# Mutations in a minibinder against a phage protein

The target was a phage protein, or possibly one domain of it: MKQKVHSVSYLAKAEFEFKNGVYDLVAIPSGAEVVKVTLEVVGSPTTGTVSVGFKDEANKNYFLTLEDMNKDRNAMSAKDYTATSNKVVVAEVKNAHETDIKGVLRVLYFLPSVIEVEY

The starting binder sequence was: GGKMEVKSKNAEELLKLLKLHAKNIKQGDPEIGLEVKFERKGNTLFIEFFVSKENAEKNFHAIRQFFQIIYPNASPEEIEKAAKEMLEEALQ

Structure prediction before any mutation:
């Protein structure tokens, strides 16, 4: 009997300026299982929205949207993702009017790893 | 370090993706000891891996992630074999 195990987890972290624009932040290899995406906005902004999704989609909000900086400056994804091709995770910032504000994106994913065990 | 050449009809976009991945690795583990150099001439990428013996296991996994991006349709077995060979070359 042979058993093939297992996944190895990877944490990708990327920082970006909380200014209007679209930022290419994290590369996701084909075959990855994305289980958590978190966004933190560092500072005390009162303006701006940010969404996190895929570069190749018109709406860059697959994972999360953070819409009101007066209520929350942290968000986490409601969806998992199984990559069947290489993907780029982006953040899109709109209506940001303050300076010296930073965003931090964290993506946790597993990439299949095969160690064949025989007994 | 360990060297490879990759021919791709989309070499410029592949290079951008690999550079983004290299940045992600360094930001996630600044002490990983892996350095990756890239050069593009037309549709050919030249890649050189510089690795840390102290972090060989982490460097192996990072190299295998690069190989998964470069060869997205390769089997896990093929990727792991190629990454191990690259790590061994880079350690010399």
């Amino acid at each position: 009997m042979k058993q093939k195990v297992h996944s190895v987890s990877y944490l990708a972290k990327a920082e970006f300026e909380f200014k209007n624009g679209v930022y290419d932040l994290v590369a996701i290899p084909s075959g990855a299982e994305v289980v958590k995406v978190t966004l933190e906005v560092v500072g005390s902004p009162t303006t701006g929205t940010v969404s996190v999704g895929f570069k190749d989609e018109a709406n860059k909000n697959y994972f999360l949207t953070l819409e009101d900086m007066n209520k929350d400056r942290n968000a986490m994804s409601a969806k998992d993702y199984t990559a069947t091709s290489n993907k780029v995770v982006v953040a899109e910032v709109k209506n940001a009017h303050e300076t010296d504000i930073k965003g931090v994106l964290r993506v946790l994913y597993f990439l299949p790893s095969v160690i064949e065990v025989e007994y | 370090g360990g060297k490879m050449e990759v021919k791709s009809k989309n070499a410029e976009e592949l290079l951008k993706l690999l550079k983004l991945h290299a940045k992600n690795i360094k930001q996630g583990d600044p002490e990983i000891g892996l350095e990756v150099k890239f050069e593009r001439k037309g549709n050919t990428l030249f890649i050189e891996f510089f690795v840390s013996k102290e972090n060989a296991e982490k460097n192996f996994h990072a190299i295998r992630q690069f190989f998964q991006i470069i060869y997205p349709n390769a089997s896990p077995e093929e990727i792991e074999k190629a990454a191990k060979e690259m790590l061994e070359e880079a350690l010399q």

All structures and changes in binding described here were predicted by computation, and none was observed in an experiment.

## Leucine 17 to phenylalanine

The variant with binder leucine 17 changed to phenylalanine was predicted to bind much like the parent sequence, which was retained. In helix 1, Leu17 lay against target Ala27 and Asn86. The ring also reached target Ile28, Lys87 and Val88, but binder Arg64 and Glu80 lost hydrogen bonds, which may have offset the extra packing.

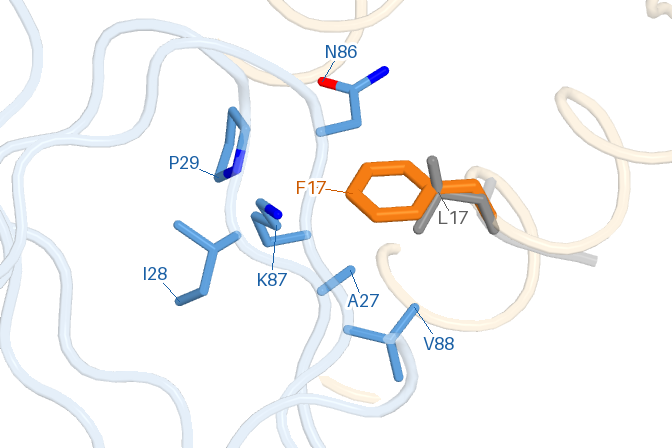
Leucine 17 to phenylalanine, with the old side chain in gray, the new one in orange and target residues, including Ala27, Asn86 and Val88, in blue. In every panel, a dashed line is a polar contact in that particular model; some don't hold up in repeat predictions, and the text doesn't count them.

## Glutamine 68 to arginine

Mutating glutamine 68 to arginine seemed to leave predicted affinity where it was, and the parent sequence stayed. Gln68, in helix 2, rested on target Pro29 and Leu111. Arginine kept the Leu111 contact and exchanged the one with Pro29 for a hydrogen bond to the backbone of target Ser30, apparently an even trade.

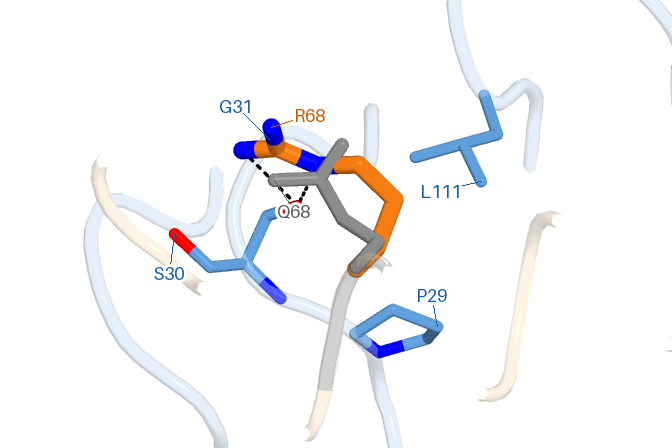
Glutamine 68 to arginine, with target Pro29, Ser30, Gly31 and Leu111.

## Asparagine 24 to methionine

Next to the parent sequence, the asparagine 24 to methionine variant was predicted to bind far worse, and it was discarded. From helix 1, Asn24 hydrogen-bonded to the backbone of target Leu25 and Ala27 while touching Ala12 and Val26. Methionine preserved only the packing, which suggested that the amide's bonds to the target strand were what mattered.

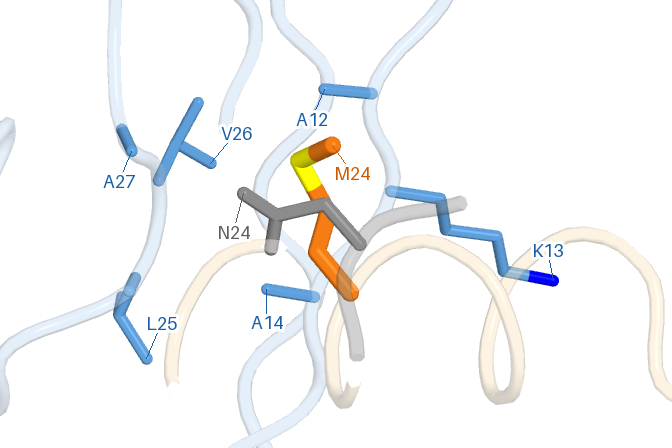
Asparagine 24 to methionine, with target Ala12, Leu25, Val26 and Ala27.

## Glutamine 27 to phenylalanine

The affinity of the glutamine 27 to phenylalanine variant was estimated to be close to that of the parent sequence, so glutamine stayed. This helix 1 residue only grazed target Lys13, Ala14 and Glu15, whereas the ring settled against them. Packing beside charged side chains probably offered little hydrophobic reward.

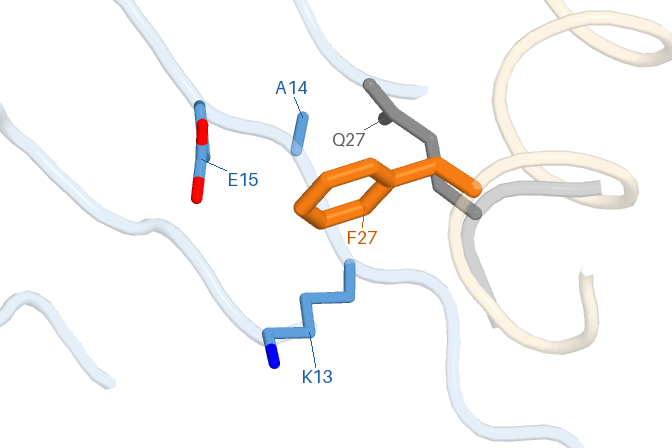
Glutamine 27 to phenylalanine, with target Lys13, Ala14 and Glu15.

## Arginine 64 to lysine

Arginine 64 to lysine was predicted to leave the binder about as able to bind, and was not adopted. Arg64, in helix 2, lay on target Leu111 and hydrogen-bonded to Tyr10 and the Pro112 backbone. Lysine made only glancing contact. Binder Pro76 newly met target Pro112, but the contacts did not fully explain why the losses cost so little.

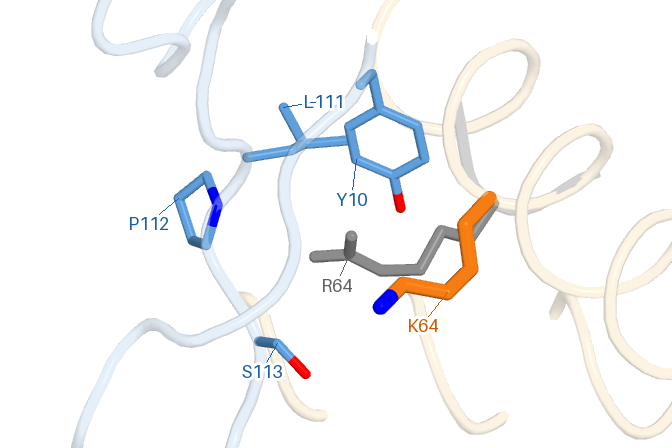
Arginine 64 to lysine, with target Tyr10, Leu111, Pro112 and Ser113.

## Glutamine 68 to glutamate

For the glutamine 68 to glutamate variant, modelled binding was far worse, and glutamine was kept. The binder could not be placed reliably, so no new contacts could be read. Unlike glutamine and arginine, glutamate is negative and its side chain donates no hydrogen bond, plausibly a poor match for the backbone and nonpolar surface around target Pro29 and Leu111.

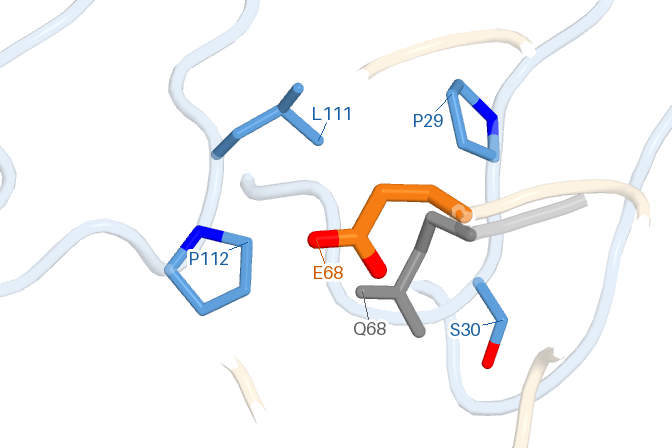
Glutamine 68 to glutamate, with target Pro29, Ser30, Leu111 and Pro112.

## Proline 72 to leucine

Proline 72 to leucine appeared to lower the computed affinity and was dropped. Both side chains, in a binder loop, merely brushed target Ser30 and Asn86, so direct contacts did not account for the decline. Proline may have helped hold the loop in shape.

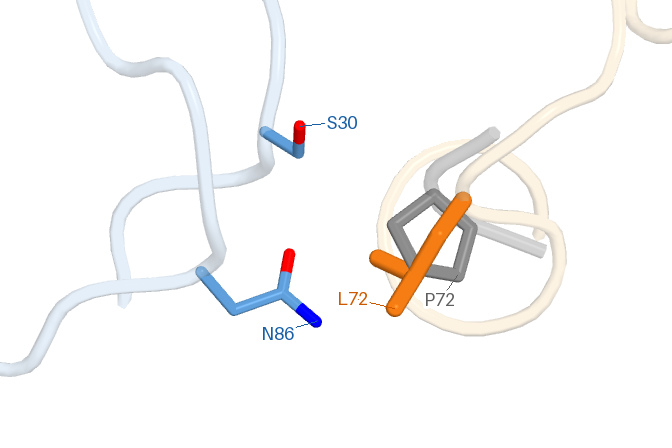
Proline 72 to leucine, with target Ser30 and Asn86.

## Glutamate 80 to lysine

Compared with the parent sequence, the glutamate 80 to lysine variant was predicted to bind about equally well, and it was not carried forward. Glu80, in helix 3, hydrogen-bonded to target Ser113 and the Val114 backbone, while lysine hardly engaged either. These bonds near the end of the target chain seemed to contribute little.

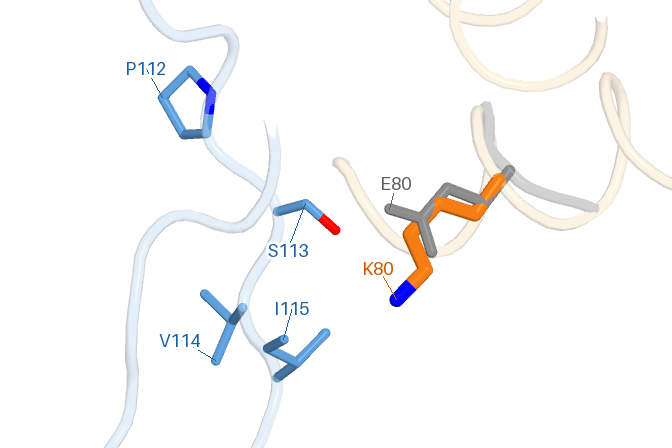
Glutamate 80 to lysine, with target Pro112, Ser113, Val114 and Ile115.

## Leucine 20 to phenylalanine

The affinity of the leucine 20 to phenylalanine variant was estimated to be far below that of the parent sequence, and the mutation was rejected. Leu20, in helix 1, lay along the target strand from Asp24 to Ala27. Phenylalanine gave no dependable bound arrangement, perhaps because its larger, flat ring could not fit the same space.

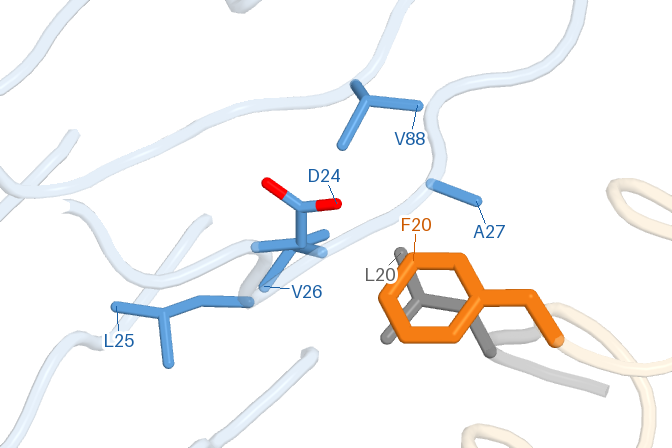
Leucine 20 to phenylalanine, with target Asp24 through Ala27 and Val88.

## Leucine 17 to tryptophan

Leucine 17 to tryptophan was predicted to leave the binder much less able to bind, so leucine remained. Tryptophan touched target Asn86 and Val88 but lost Ala27, which both leucine and phenylalanine had reached. The double ring may have exceeded the room available.

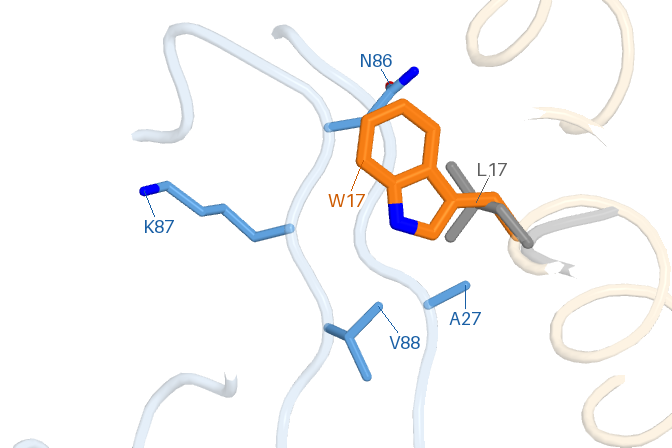
Leucine 17 to tryptophan, with target Ala27, Asn86, Lys87 and Val88.

## Asparagine 24 to tyrosine

With asparagine 24 changed to tyrosine, computed binding was far worse, and the variant was set aside. Its position on the target was uncertain. Like methionine, tyrosine presumably could not reproduce the short amide's hydrogen bonds to the backbone of target Leu25 and Ala27.

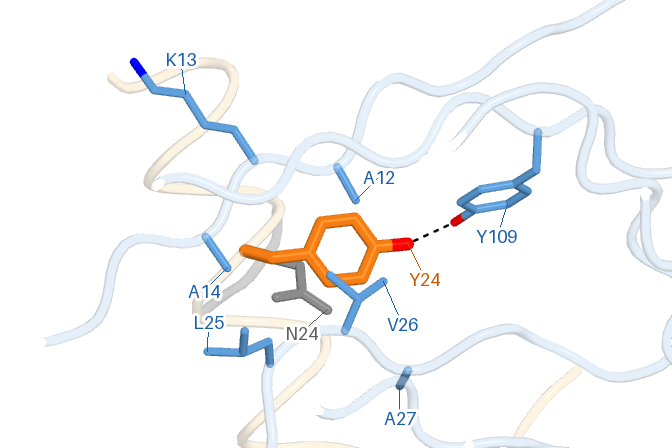
Asparagine 24 to tyrosine, with target Ala12, Leu25, Val26, Ala27 and Tyr109.

## Leucine 20 to glycine

Leucine 20 to glycine seemed to leave predicted affinity much lower and was not kept. No trustworthy model of the complex emerged. Glycine removed the side chain that had covered target Asp24 to Ala27 and may also have loosened helix 1. Together with the phenylalanine result, this pointed to a need for a closely fitting side chain.

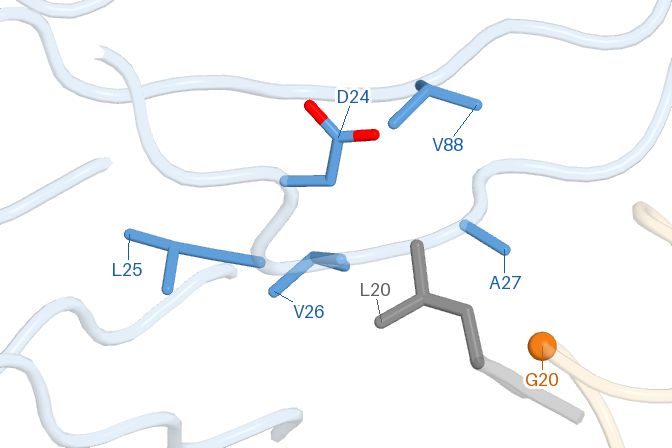
Leucine 20 to glycine, with target Asp24 through Ala27 and Val88.

## Alanine 56 to proline

Next to the parent sequence, the alanine 56 to proline variant was predicted to bind better, and it became the new parent sequence. Neither residue, in helix 2, touched the target consistently. Binder Pro76 gained contact with target Pro112, while binder Asn24 and Glu80 lost some packing. These shifts did not explain the gain, though proline might have stiffened the local backbone.

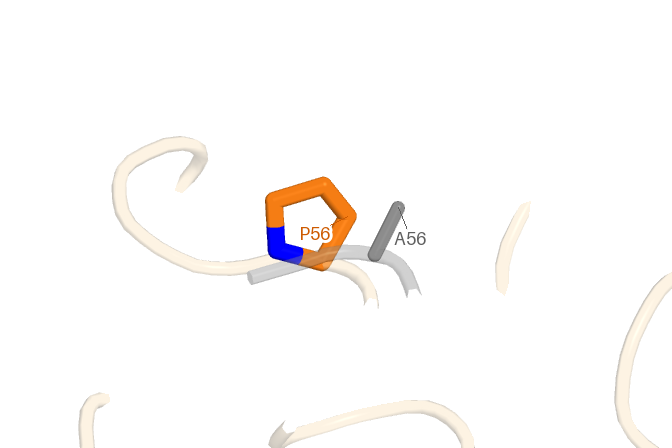
Alanine 56 to proline, with no target residue near enough to be drawn.

## Glutamine 65 to isoleucine

The estimated affinity of the glutamine 65 to isoleucine variant was far lower than that of the new parent sequence, which was retained. Gln65, in helix 2, leaned on target Tyr10 and hydrogen-bonded to Tyr109. The variant could not be positioned with any certainty. Isoleucine's side chain cannot form that bond, and its branching may also have fitted poorly.

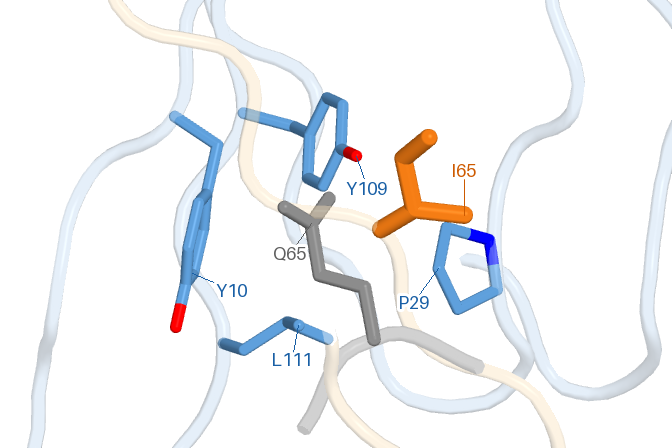
Glutamine 65 to isoleucine, laid onto the earlier design's pose, with target Tyr10, Pro29, Tyr109 and Leu111.

## Leucine 20 to lysine

Leucine 20 to lysine was computed to leave the binder far less able to bind and was discarded. Lysine stayed against target Asp24, Leu25 and Val26 and hydrogen-bonded to the Asp24 backbone, but lost leucine's contacts with Ala27 and Val88. Binder His61 and Gln68 also lost hydrogen bonds. A charged, flexible chain apparently could not replace leucine's hydrophobic fit.

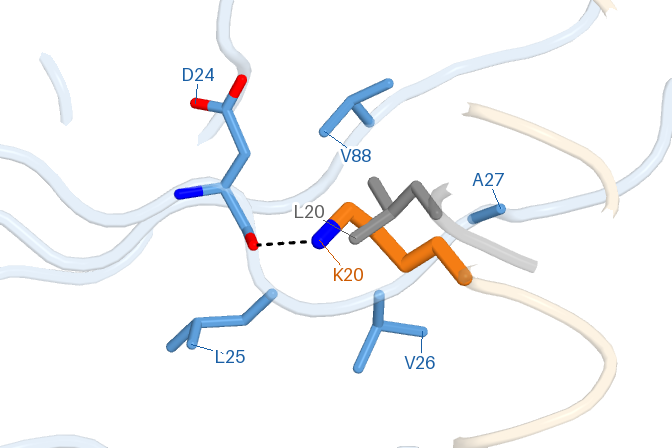
Leucine 20 to lysine, with target Asp24 through Ala27 and Val88.

## Glycine 28 to isoleucine

For the glycine 28 to isoleucine variant, predicted binding was better, and the mutation joined Pro56 in the parent sequence. Binder Gly28, in helix 1, scarcely reached target Lys13, whereas isoleucine packed against both Leu11 and Lys13. The added nonpolar contact, perhaps with a steadier helix, likely outweighed the loss of a hydrogen bond from binder Gln68 to the target's Ser30 backbone.

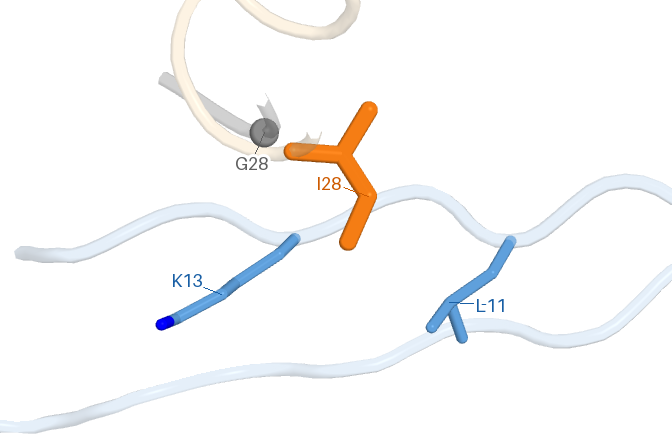
Glycine 28 to isoleucine, with target Leu11 and Lys13.

## Leucine 17 to arginine

Leucine 17 to arginine appeared to reduce modelled affinity sharply, and the parent sequence stood. Arginine kept leucine's contact with target Asn86, hydrogen-bonded to its backbone and reached Val88. Elsewhere, binder Arg64 gained hydrogen bonds and binder His61 lost its bond to target Tyr10. The cost may have come from placing a long, charged side chain where moderately sized hydrophobic ones had fitted.

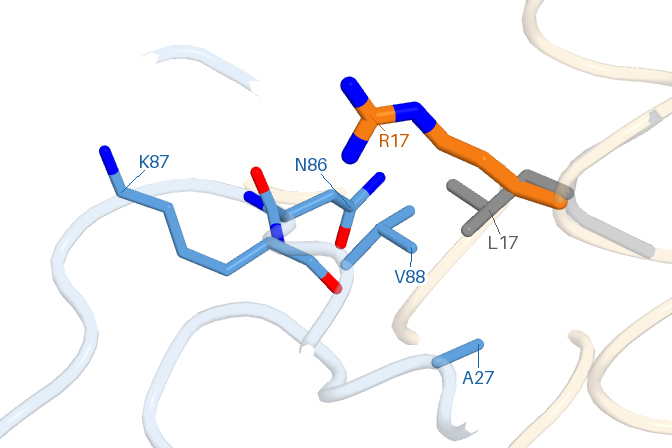
Leucine 17 to arginine, with target Ala27, Asn86, Lys87 and Val88.

## Proline 76 to valine

Beside the parent sequence, the proline 76 to valine variant was predicted to bind about equally well, so proline stayed. In helix 3, Pro76 touched target Pro112, and valine extended this to Ser113 and Val114. As at binder position 80, changing contacts with this end of the target seemed to matter little.

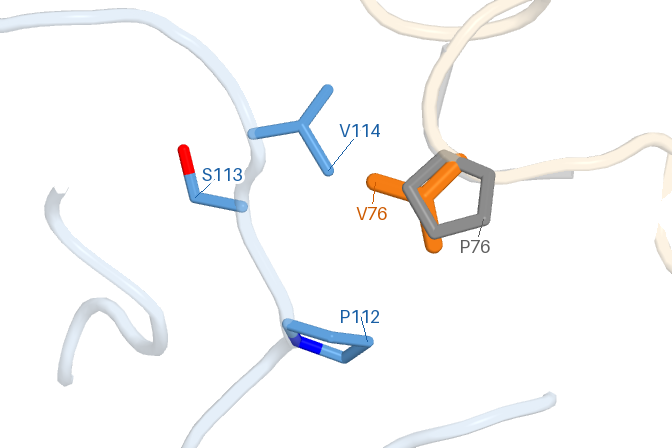
Proline 76 to valine, with target Pro112, Ser113 and Val114.

## Histidine 21 to leucine

Histidine 21 to leucine was predicted to leave the binder better able to bind and was carried forward. Both residues, in helix 1, only skimmed target Ala27 and Tyr109. The gains lay elsewhere: binder Gln27 met target Lys13, binder Ile69 met target Asn86, and binder Gln68 regained its bond to the target's Ser30 backbone. Leucine may therefore have acted indirectly, by adjusting how the helices sat.

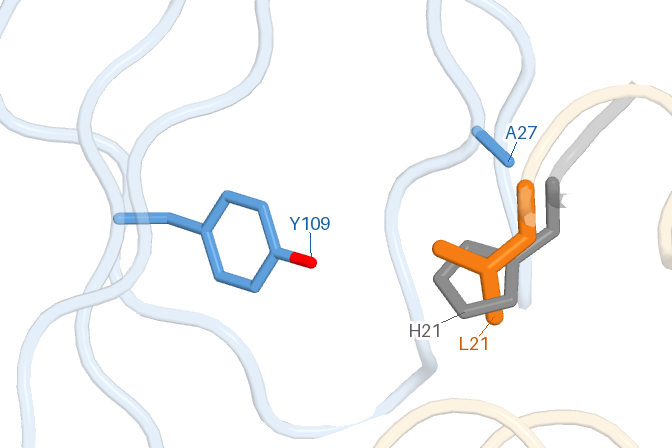
Histidine 21 to leucine, with target Ala27 and Tyr109.

## The resulting design

The best design combined alanine 56 to proline, glycine 28 to isoleucine and histidine 21 to leucine. It was predicted to bind far better than the starting sequence, and its interface was modelled with confidence.

Its sequence was: GGKMEVKSKNAEELLKLLKLLAKNIKQIDPEIGLEVKFERKGNTLFIEFFVSKENPEKNFHAIRQFFQIIYPNASPEEIEKAAKEMLEEALQ

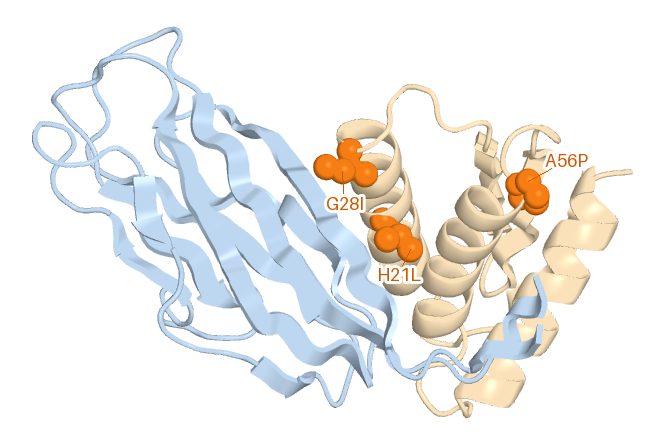
The whole final complex, with the target in pale blue, the binder in pale orange and the side chains that differ from the start as orange spheres.

## What the predictions favored

The predictions favored a close fit between binder helix 1 and the target's strands. This meant leucine at position 20 against target Asp24 to Ala27, asparagine at 24 bonding to that strand's backbone, and isoleucine at 28 against target Leu11 and Lys13. Position 17 accepted leucine or phenylalanine. On helix 2, they favored glutamine at 65, bonding to target Tyr109, and a hydrogen bond donor, glutamine or arginine, at 68. Binder His61 and Ile69 also sat in the interface but were never varied.

Leu21 and Pro56 in the binder improved predicted binding with little or no direct contact, whereas the mutations at 27, 64, 76 and 80 altered contacts to little effect. The predictions argued against phenylalanine, glycine or lysine at 20, tryptophan or arginine at 17, losing the amide at 24 or 65, glutamate at 68, and leucine in place of the loop proline at 72.